Client: The target is a site-specific integrase from Microbacterium: MQLDRALDTYLRHVTIERGLSAHTVAAYRRDLGPYRQWLTGRGIDDSTQVTPALVTEFIAERAASDPPPAATSLARLQSSVRGCTGSSSSKASTPSTRRRT

The starting antibody Fv, with heavy (HC) and light (LC) chains each numbered sequentially, is: VH: QVQLVQSGAEMKKPGSSVKVSCKASGGTSTSQRMDWVRQAPGQGLEWMGGIVPLLEITKYAEKFQGRLTITADRATNTAYMELSSLRFEDTAIYYCARAYFRGGYITGLKYWGQGTLVTVSS VL: DIVMTQSPLSLPVTPGEPASISCRSNQSYGFFDGIDYLNWYLQRPGQSPQVLIYFVSKRYPGVPDRFSGSGSGTDFTLKISRVEAEDVGVYYCMQRHLSRLTFGPGTKVDIK

This is the structural model for those sequences.
């Protein structure tokens, strides 16, 4: 799936299940902005190209940024990125799908 | 600081191929993408494609799909483009350029090579 | 495919006066984070291009504050509040969609 569509699908899914306001959804979208930017800058335009190693590298890079994010912001980002990657990924074709997540 | 040095000018005949090199030095990360942009005489800039050497991911503008091959040698910090089935309209200066990340964001093509003139004539 | 246009294609200017360059795309990109990935570049005569503006309006370090960018969606503008002799060259807008780049045709700015 095209990356932007996959991210939108994830946010829409979470929004419906948790009844989030448009203002809150916009904030989550902006929190995922650096993740999307980091991926597309590396030529990753399709969600099936995302690997666990890439996610780990992104999180490590964000944690080491200057200024570093607040611990609660980083934890939220980490949960969002891993959740988003899990719901959008079928790269292994093992029903990652079934990413048990 | 960061430098991109390209191979020298080339004279080519229609139907042949050209391979242009771009060597990076001065603290350039091998994980960052390298793009190729050409400029025909008196014309604008045209993005051709790019590579992320560490991930071995390539992207090609649709116009060049099938004729353009972009490769990299991480040991020498050198990227290459090869354009096949050359035509008169492929006469151009070919630039390599490198995007720069700030805070997880691409801010544009910050570093540019000096350009390589490729002339296609019979 | 994205098609970018610029207006005017040629812009003769008098030093000290303002200049304005328009850039348009044939479609508004759906951008996930609400950020328009539009750059402006200057190519001075005989030189490689250099980046001036990113994210529509953010000046790259070292770019004079007489340069400002604005716009959204499909319409973008670069303004030079007071043109100087060193501003001569060709100005290109460039839009990024995911990992792909598209340049506008360029606007040649020249002193009259």
């Amino acid at each position: 799936m095209q990356l932007d569509r996959a991210l939108d699908t994830y946010l829409r899914h979470v929004t419906i299940e948790r009844g989030l306001s448009a203002h809150t959804v916009a904030a989550y979208r902006r929190d995922l902005g650096p993740y999307r930017q980091w991926l597309t800058g590396r030529g990753i335009d399709d969600s099936t190209q995302v690997t666990p190693a890439l996610v780990t590298e992104f999180i490590a890079e964000r944690a080491a940024s200057d200024p570093p994010p607040a611990a609660t912001s980083l934890a939220r980002l980490q949960s969002s990125v891993r959740g988003c990657t899990g719901s959008s990924s079928s790269k292994a074709s093992t029903p990652s799908t079934r990413r048990r997540t | 600081q960061v430098q991109l040095v390209q191979s020298g000018a080339e004279m080519k005949k229609p139907g042949s191929s050209v391979k242009v090199s771009c060597k990076a030095s001065g603290g350039t990360s091998t994980s960052q993408r390298m793009d190729w942009v050409r400029q025909a005489p008196g014309q604008g800039l045209e993005w051709m494609g790019g590579i992320v050497p560490l991930l071995e991911i390539t992207k090609y503008a649709e116009k060049f799909q099938g004729r353009l091959t972009i490769t990299a040698d991480r040991a020498t910090n050198t990227a290459y483009m090869e354009l096949s089935s050359l035509r008169f309209e492929d006469t151009a200066i070919y630039y390599c350029a490198r995007a720069y990340f700030r805070g997880g964001y691409i801010t544009g093509l910050k570093y540019w090579g000096q350009g390589t003139l490729v002339t296609v004539s019979s | 495919d994205i098609v970018m246009t610029q207006s005017p294609l040629s812009l003769p200017v008098t030093p000290g006066e303002p200049a304005s360059i328009s850039c348009r795309s044939n479609q508004s990109y759906g951008f996930f984070d609400g950020i328009d990935y539009l750059n402006w570049y200057l190519q001075r005569p005989g030189q490689s291009p250099q980046v001036l503006i990113y994210f529509v309006s953010k000046r790259y370090p070292g770019v004079p504050d007489r340069f400002s960018g604005s716009g959204s969606g499909t319409d973008f503008t670069l303004k030079i509040s007071r043109v100087e002799a060193e501003d001569v060259g060709v100005y290109y807008c460039m839009q990024r969609h995911l990992s792909r780049l598209t340049f506008g045709p360029g606007t040649k700015v020249d002193i009259k």

Consultant: All the structures and binding outcomes we discuss are computed predictions, not measurements.

Client: What about G to F at HC position 104, with L to G at LC position 98?

Consultant: HC G104 grazes target P34, Q37 and W38, while LC L98 rests against target Q2, T40 and D45. The mutant comes out behind in the prediction. It has no reliable pose, but losing the leucine may outweigh anything phenylalanine adds.

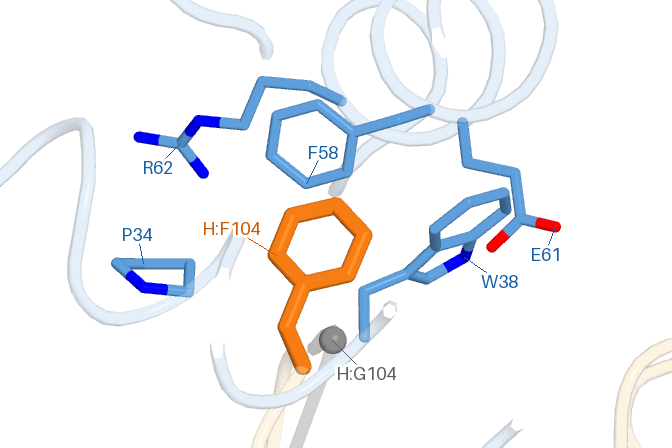
G (gray) to F (orange) at HC position 104, with target P34, W38 and F58 in blue. Throughout, dashed lines are the polar contacts of just the one model drawn; the discussion ignores those that don't recur across predictions.

Client: And in the LC, F to D at position 31, L to G at 98 and S to T at 99?

Consultant: LC F31 has no lasting contact; LC S99, beside that leucine, touches target G43 and hydrogen-bonds to D45. This is predicted to destabilize the complex greatly. No dependable structure emerges to explain why.

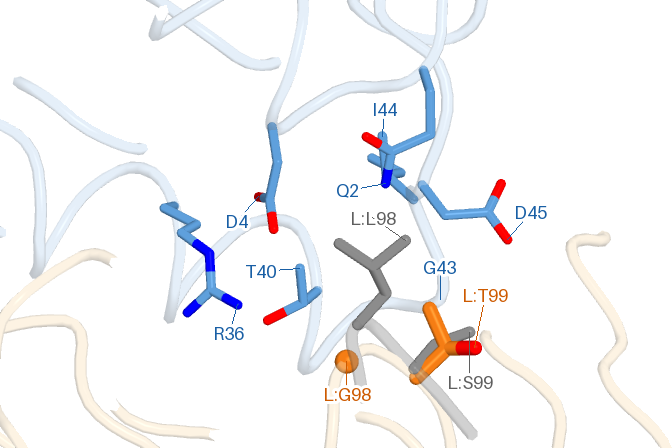
L to G at LC position 98 and S to T at 99, near target Q2, T40 and D45.

Client: L to M at HC position 55, Y to N at HC 105 and S to Y at LC 99?

Consultant: HC L55 touches target R42 and L54, HC Y105 meets target P34 and Q37, and LC S99 bonds to target D45. By the model, binding is less likely. The pose is uncertain, though tyrosine may crowd the serine's site.

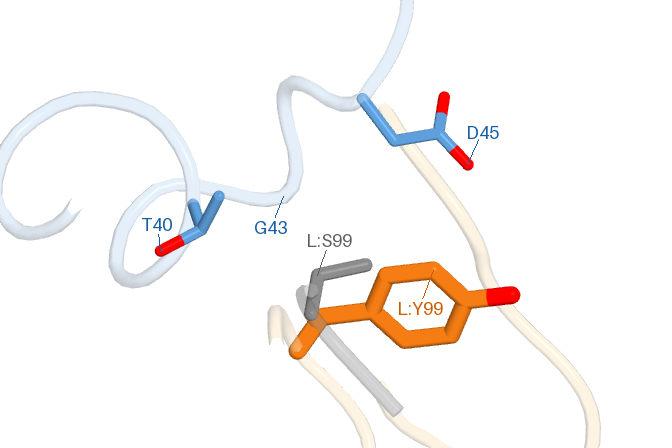
S to Y at LC position 99, near target T40, G43 and D45.

Client: F to I at HC position 101, I to T at HC 106 and H to S at LC 97?

Consultant: Both HC residues touch target G41, and HC I106 bonds through its backbone to target Q37; LC H97 lacks a steady partner. These are predicted to be tolerated, without gain, so the starting design stays. HC I101 loses its contact, while HC T106 keeps both, plausibly because a backbone bond needs no particular side chain.

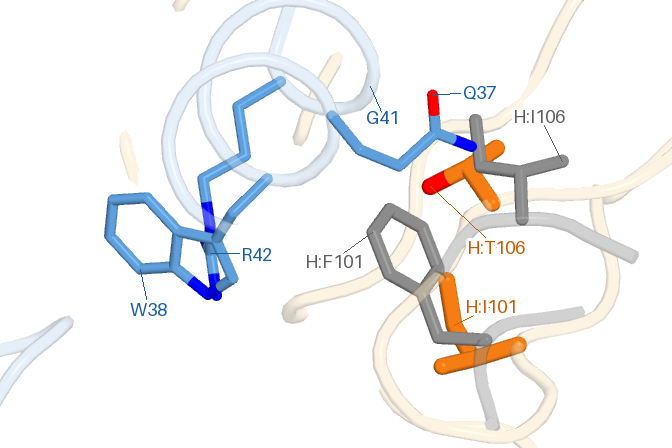
F to I at HC position 101 and I to T at 106, near target Q37 and G41.

Client: V to M at HC position 52, F to R at LC 32 and S to T at LC 99?

Consultant: HC V52 touches target R42, LC S99 bonds to target D45, and LC F32 nestles among target L7, D8, L11, R29, L32 and R36. The set is predicted to be very damaging. No clear pose forms, but arginine probably suits that patch of leucines and arginines poorly.

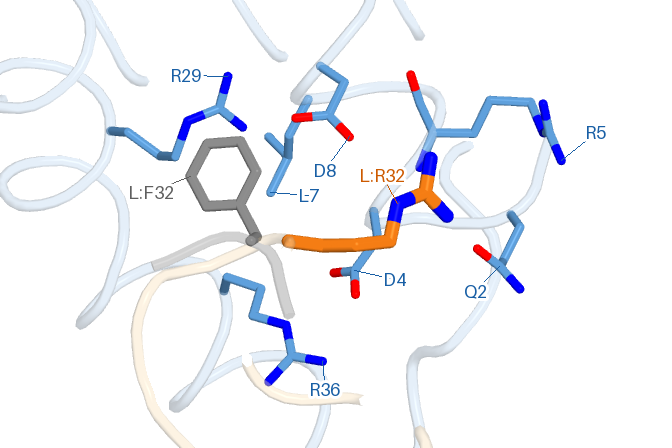
F to R at LC position 32, overlaid on the earlier pose, near target L7, R29 and R36.

Client: In the LC, G to E at position 30, F to V at 32 and D to V at 33?

Consultant: LC G30 makes no stable contact, LC F32 covers that patch, and LC D33 touches target G33. The prediction puts this mutant behind, with its placement unresolved. Valine may be too short to replace the ring.

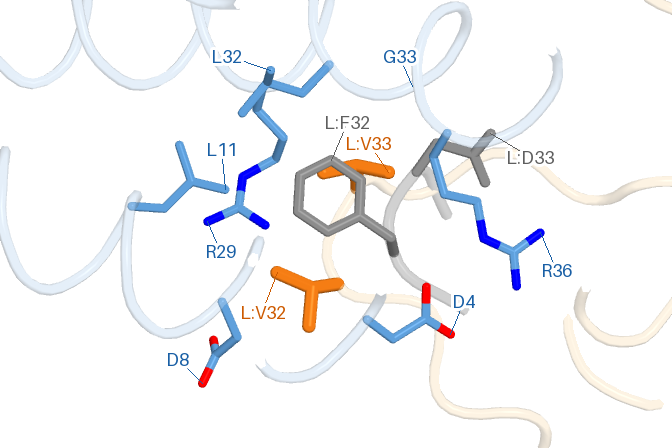
F to V at LC position 32 and D to V at 33, near target L11, L32 and G33.

Client: Just L to G at LC position 98 and S to T at LC 99?

Consultant: Both original residues contact target D45. The pair is predicted to destabilize the complex and gives no trustworthy pose. The drop is smaller than when LC D31 accompanies them, suggesting that aspartate adds its own harm.

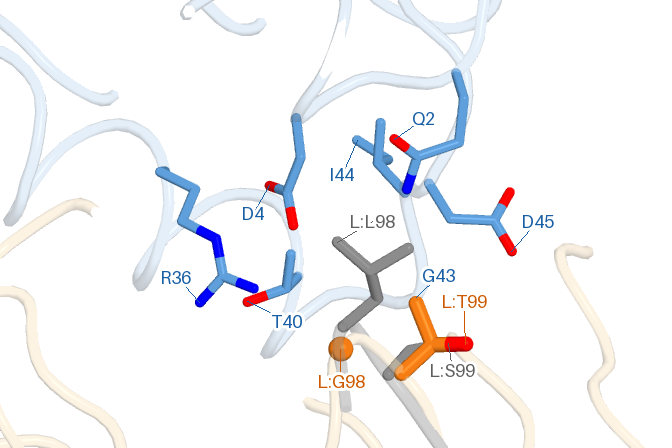
L to G at LC position 98 and S to T at 99, beside target G43 and D45.

Client: V to T at HC position 52, G to F at HC 104 and Y to A at LC 29?

Consultant: HC V52 leans on target R42, HC G104 skims target P34, Q37 and W38, and LC Y29 has no regular partner. This mutant is far more likely to bind, by the model, and becomes the best design so far. HC F104 packs against target P34, W38, F58, E61 and R62, HC T52 hydrogen-bonds to the target R42 backbone, and LC A29 brushes target R36. Filling an aromatic pocket probably helps, though the three substitutions share the credit.

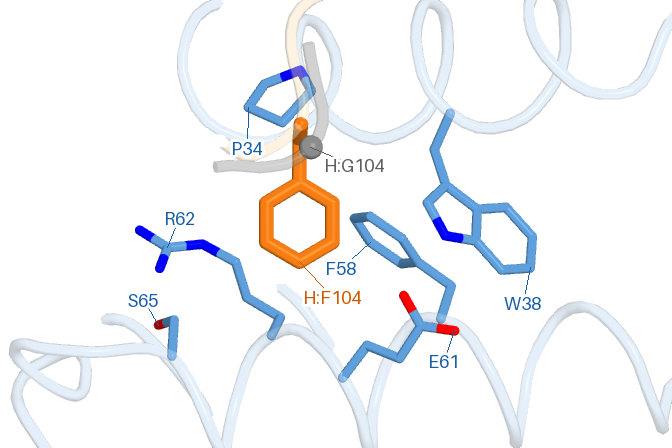
G to F at HC position 104, near target W38, F58 and R62.

Client: From there, in the LC, D to R at position 33, I to L at 35 and L to F at 98?

Consultant: LC D33 grazes target G33, R36 and Q37, LC I35 brushes target Q37, and LC L98 meets target Q2, T40 and D45. This falls far behind in the prediction. Lacking a credible pose, repulsion from target R36 and crowding by the ring are only guesses.

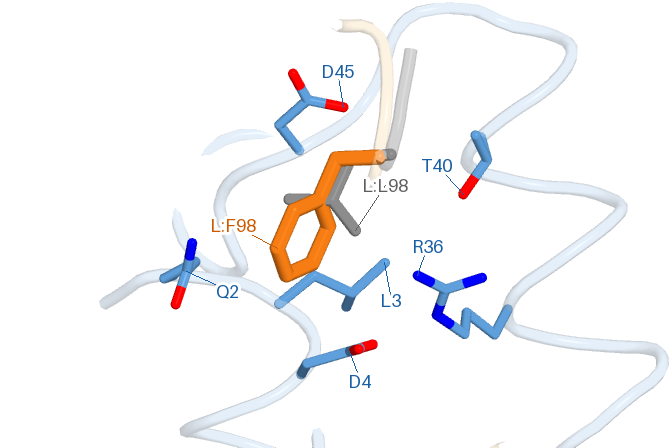
L to F at LC position 98, near target Q2, T40 and D45.

Client: T to V at HC position 52, F to Y at HC 101 and Y to E at LC 37?

Consultant: HC T52 bonds to target R42, HC F101 touches target G41, and LC Y37 bonds to target R36 and Q37. The prediction is about level, so nothing carries forward. Valine loses the hydrogen bond, but HC Y101 gains one to the target G41 backbone and LC E37 salt-bridges target R36, perhaps compensating.

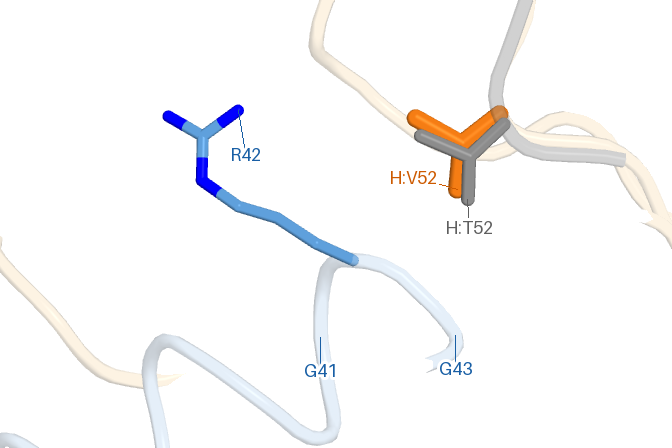
T to V at HC position 52, near target G41, R42 and G43.

Client: F to T at HC position 104 and F to R at LC 32?

Consultant: The HC ring sits by target W38 and F58, the LC ring by target L7, L11 and L32. Replacing them is predicted to be damaging. HC T104 loses target P34 and E61, and LC R32 only skims target R29, so reduced hydrophobic burial is a likely cause.

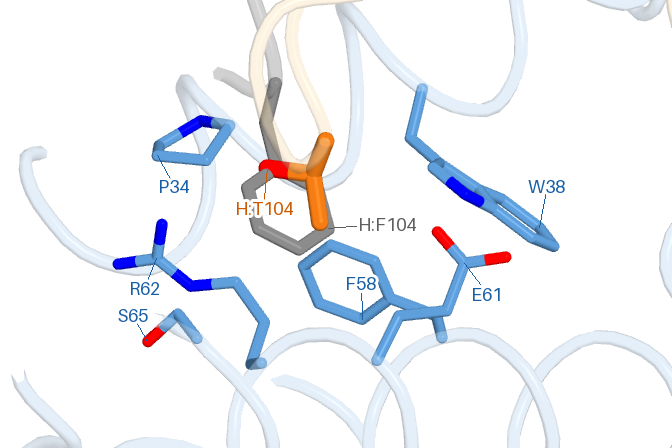
F to T at HC position 104, near target P34, W38 and F58.

Client: In the HC, S to K at position 31 and R to M at 33?

Consultant: HC S31 hydrogen-bonds to target R42, and HC R33 pairs backbones with target G41. These are predicted to stabilize the complex, giving the best design so far. HC K31 salt-bridges target E57, while HC M33 keeps the backbone bond and adds packing on target G43. Either gain could be responsible.

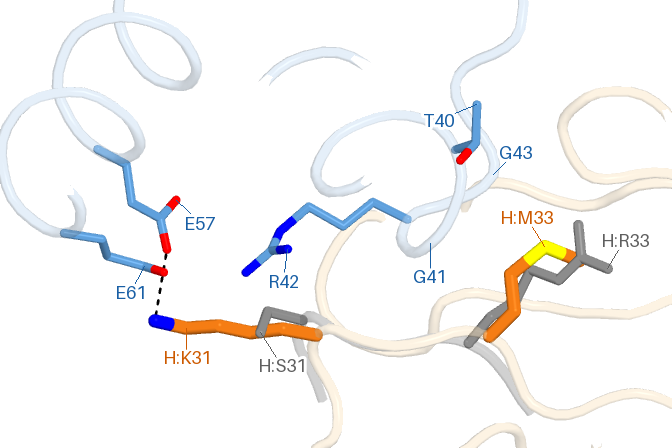
S to K at HC position 31 and R to M at 33, near target G41, G43 and E57.

Client: Q to H at HC position 32, F to L at LC 31 and S to T at LC 99?

Consultant: HC Q32 grazes target G41, LC F31 grazes target D4, and LC S99 engages target G43 and D45. The mutant comes out ahead in the prediction and is now the best design so far. HC H32 stays peripheral and LC L31 has no steady contact. LC T99 keeps a hydrogen bond to target D45 and also packs against it. That may help, although the same threonine appears in losing mutants.

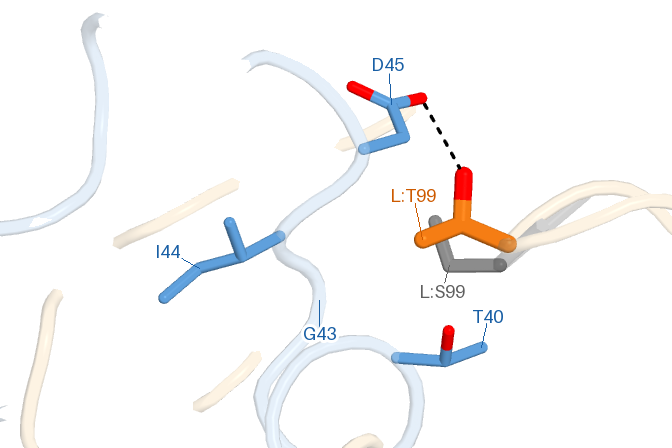
S to T at LC position 99, near target G43 and D45.

Client: In the HC, T to N at position 52 and I to L at 106?

Consultant: HC T52 bonds to the target R42 backbone, and HC I106 touches target T40 and G41. The model sees little difference, so neither substitution is kept. Asparagine preserves the bond, and leucine covers the same spot plus target Q37, suggesting similar chemistry suffices.

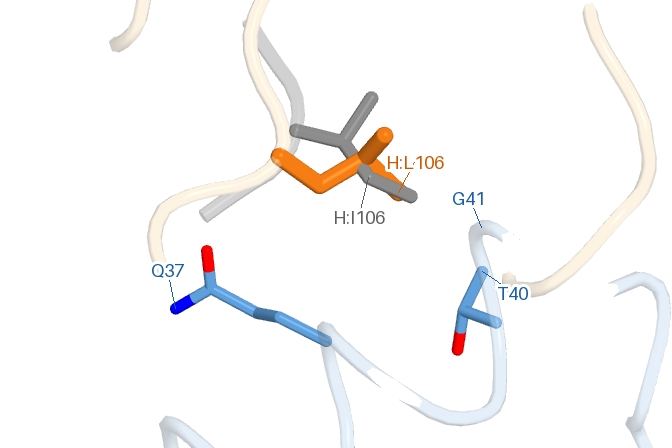
I to L at HC position 106, near target Q37, T40 and G41.

Client: In the LC, Y to N at position 37 and T to G at 99?

Consultant: They pack against and hydrogen-bond to target Q37 and D45, respectively. By the model, this mutant is much less likely to bind. Its pose is unsettled, but shortening both residues may remove two polar anchors.

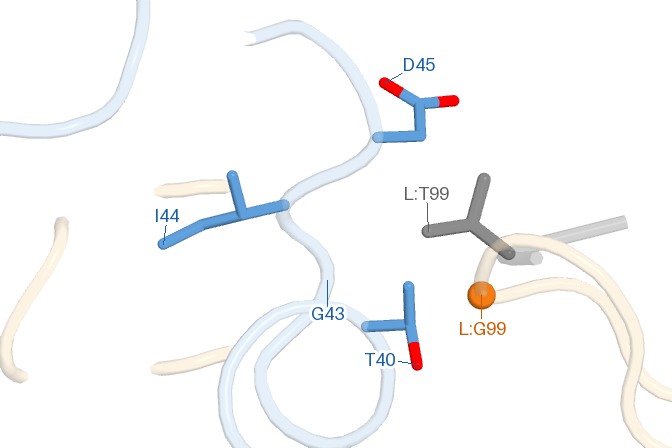
T to G at LC position 99, near target G43 and D45.

Client: E to G at HC position 56 and L to G at LC 98?

Consultant: HC E56 has no persistent contact, whereas LC L98 now touches target Q2, L3, D4, R36 and D45. The pair is predicted to be damaging. HC G56 remains unengaged and LC G98 merely brushes target R36 and T40, pointing to lost leucine packing.

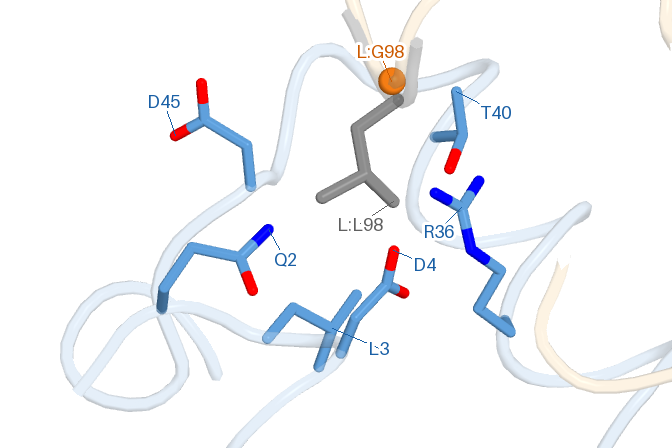
L to G at LC position 98, near target Q2, L3 and D4.

Client: M to N at HC position 33, E to D at HC 56 and L to Q at LC 98?

Consultant: HC M33 contacts target G41 and G43, HC E56 is unengaged, and LC L98 occupies that same site. This comes out behind in the prediction. HC N33 loses target G43, and LC Q98 hydrogen-bonds to target Q2 and D4 but packs less widely. The new bonds apparently fail to repay the lost nonpolar contact.

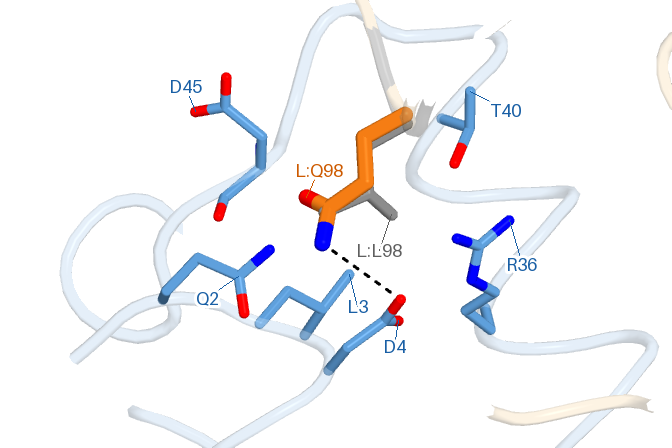
L to Q at LC position 98, near target Q2, D4 and D45.

Client: L to E at HC position 55, F to G at HC 104 and D to E at LC 33?

Consultant: HC L55 touches target R42, HC F104 fills its pocket, and LC D33 meets target G33. These are predicted to destabilize the complex. HC E55 and LC E33 salt-bridge target R42 and R36, respectively, but HC G104 hardly reaches target W38. Emptying the pocket probably costs more than the bridges return.

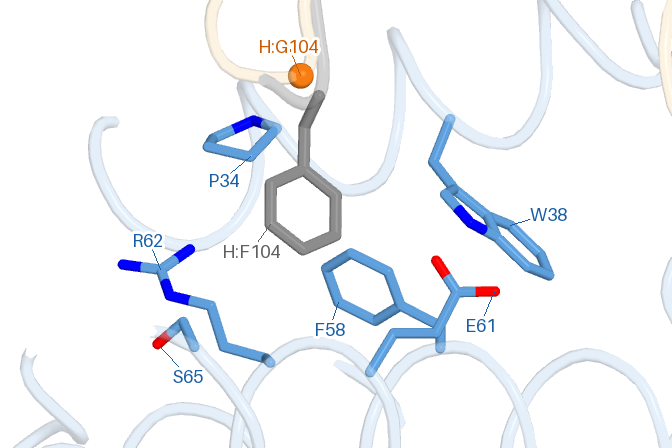
F to G at HC position 104, near target W38, F58 and R62.

Client: Which design is best overall?

Consultant: The one carrying HC K31, H32, M33, T52 and F104 with LC A29, L31 and T99. It is far ahead of the start in the prediction, with a confidently modelled interface: VH: QVQLVQSGAEMKKPGSSVKVSCKASGGTSTKHMMDWVRQAPGQGLEWMGGITPLLEITKYAEKFQGRLTITADRATNTAYMELSSLRFEDTAIYYCARAYFRGFYITGLKYWGQGTLVTVSS VL: DIVMTQSPLSLPVTPGEPASISCRSNQSAGLFDGIDYLNWYLQRPGQSPQVLIYFVSKRYPGVPDRFSGSGSGTDFTLKISRVEAEDVGVYYCMQRHLTRLTFGPGTKVDIK

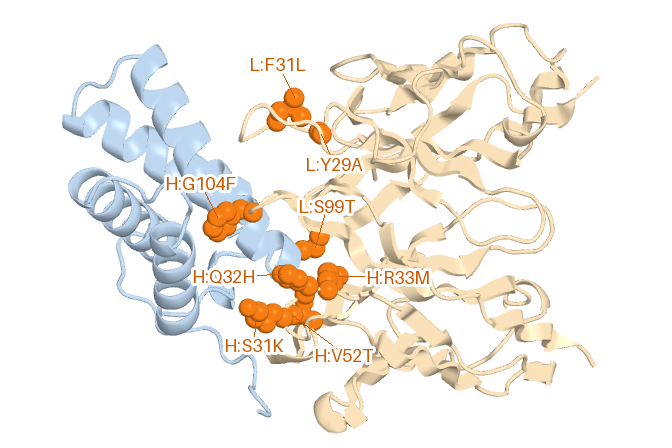
The final complex, with the target pale blue, the binder pale orange and substituted side chains as orange spheres.

Client: What does this target want from a binder?

Consultant: The predictions favor three hydrophobic anchors: phenylalanine at HC 104 against target W38 and F58, phenylalanine at LC 32 against target L7, L11 and L32, and leucine at LC 98 near target Q2 and D45. Around them, they favor lysine at HC 31 facing target E57, methionine at HC 33 over target G43, a small hydroxyl side chain at LC 99 for target D45, and a hydrogen-bonding one at LC 37 that reaches target Q37. HC 52, 101 and 106 appear more permissive. Since the substitutions come in groups, these roles are inferences. Avoid shrinking the anchors or making them polar, even in exchange for new hydrogen bonds or salt bridges.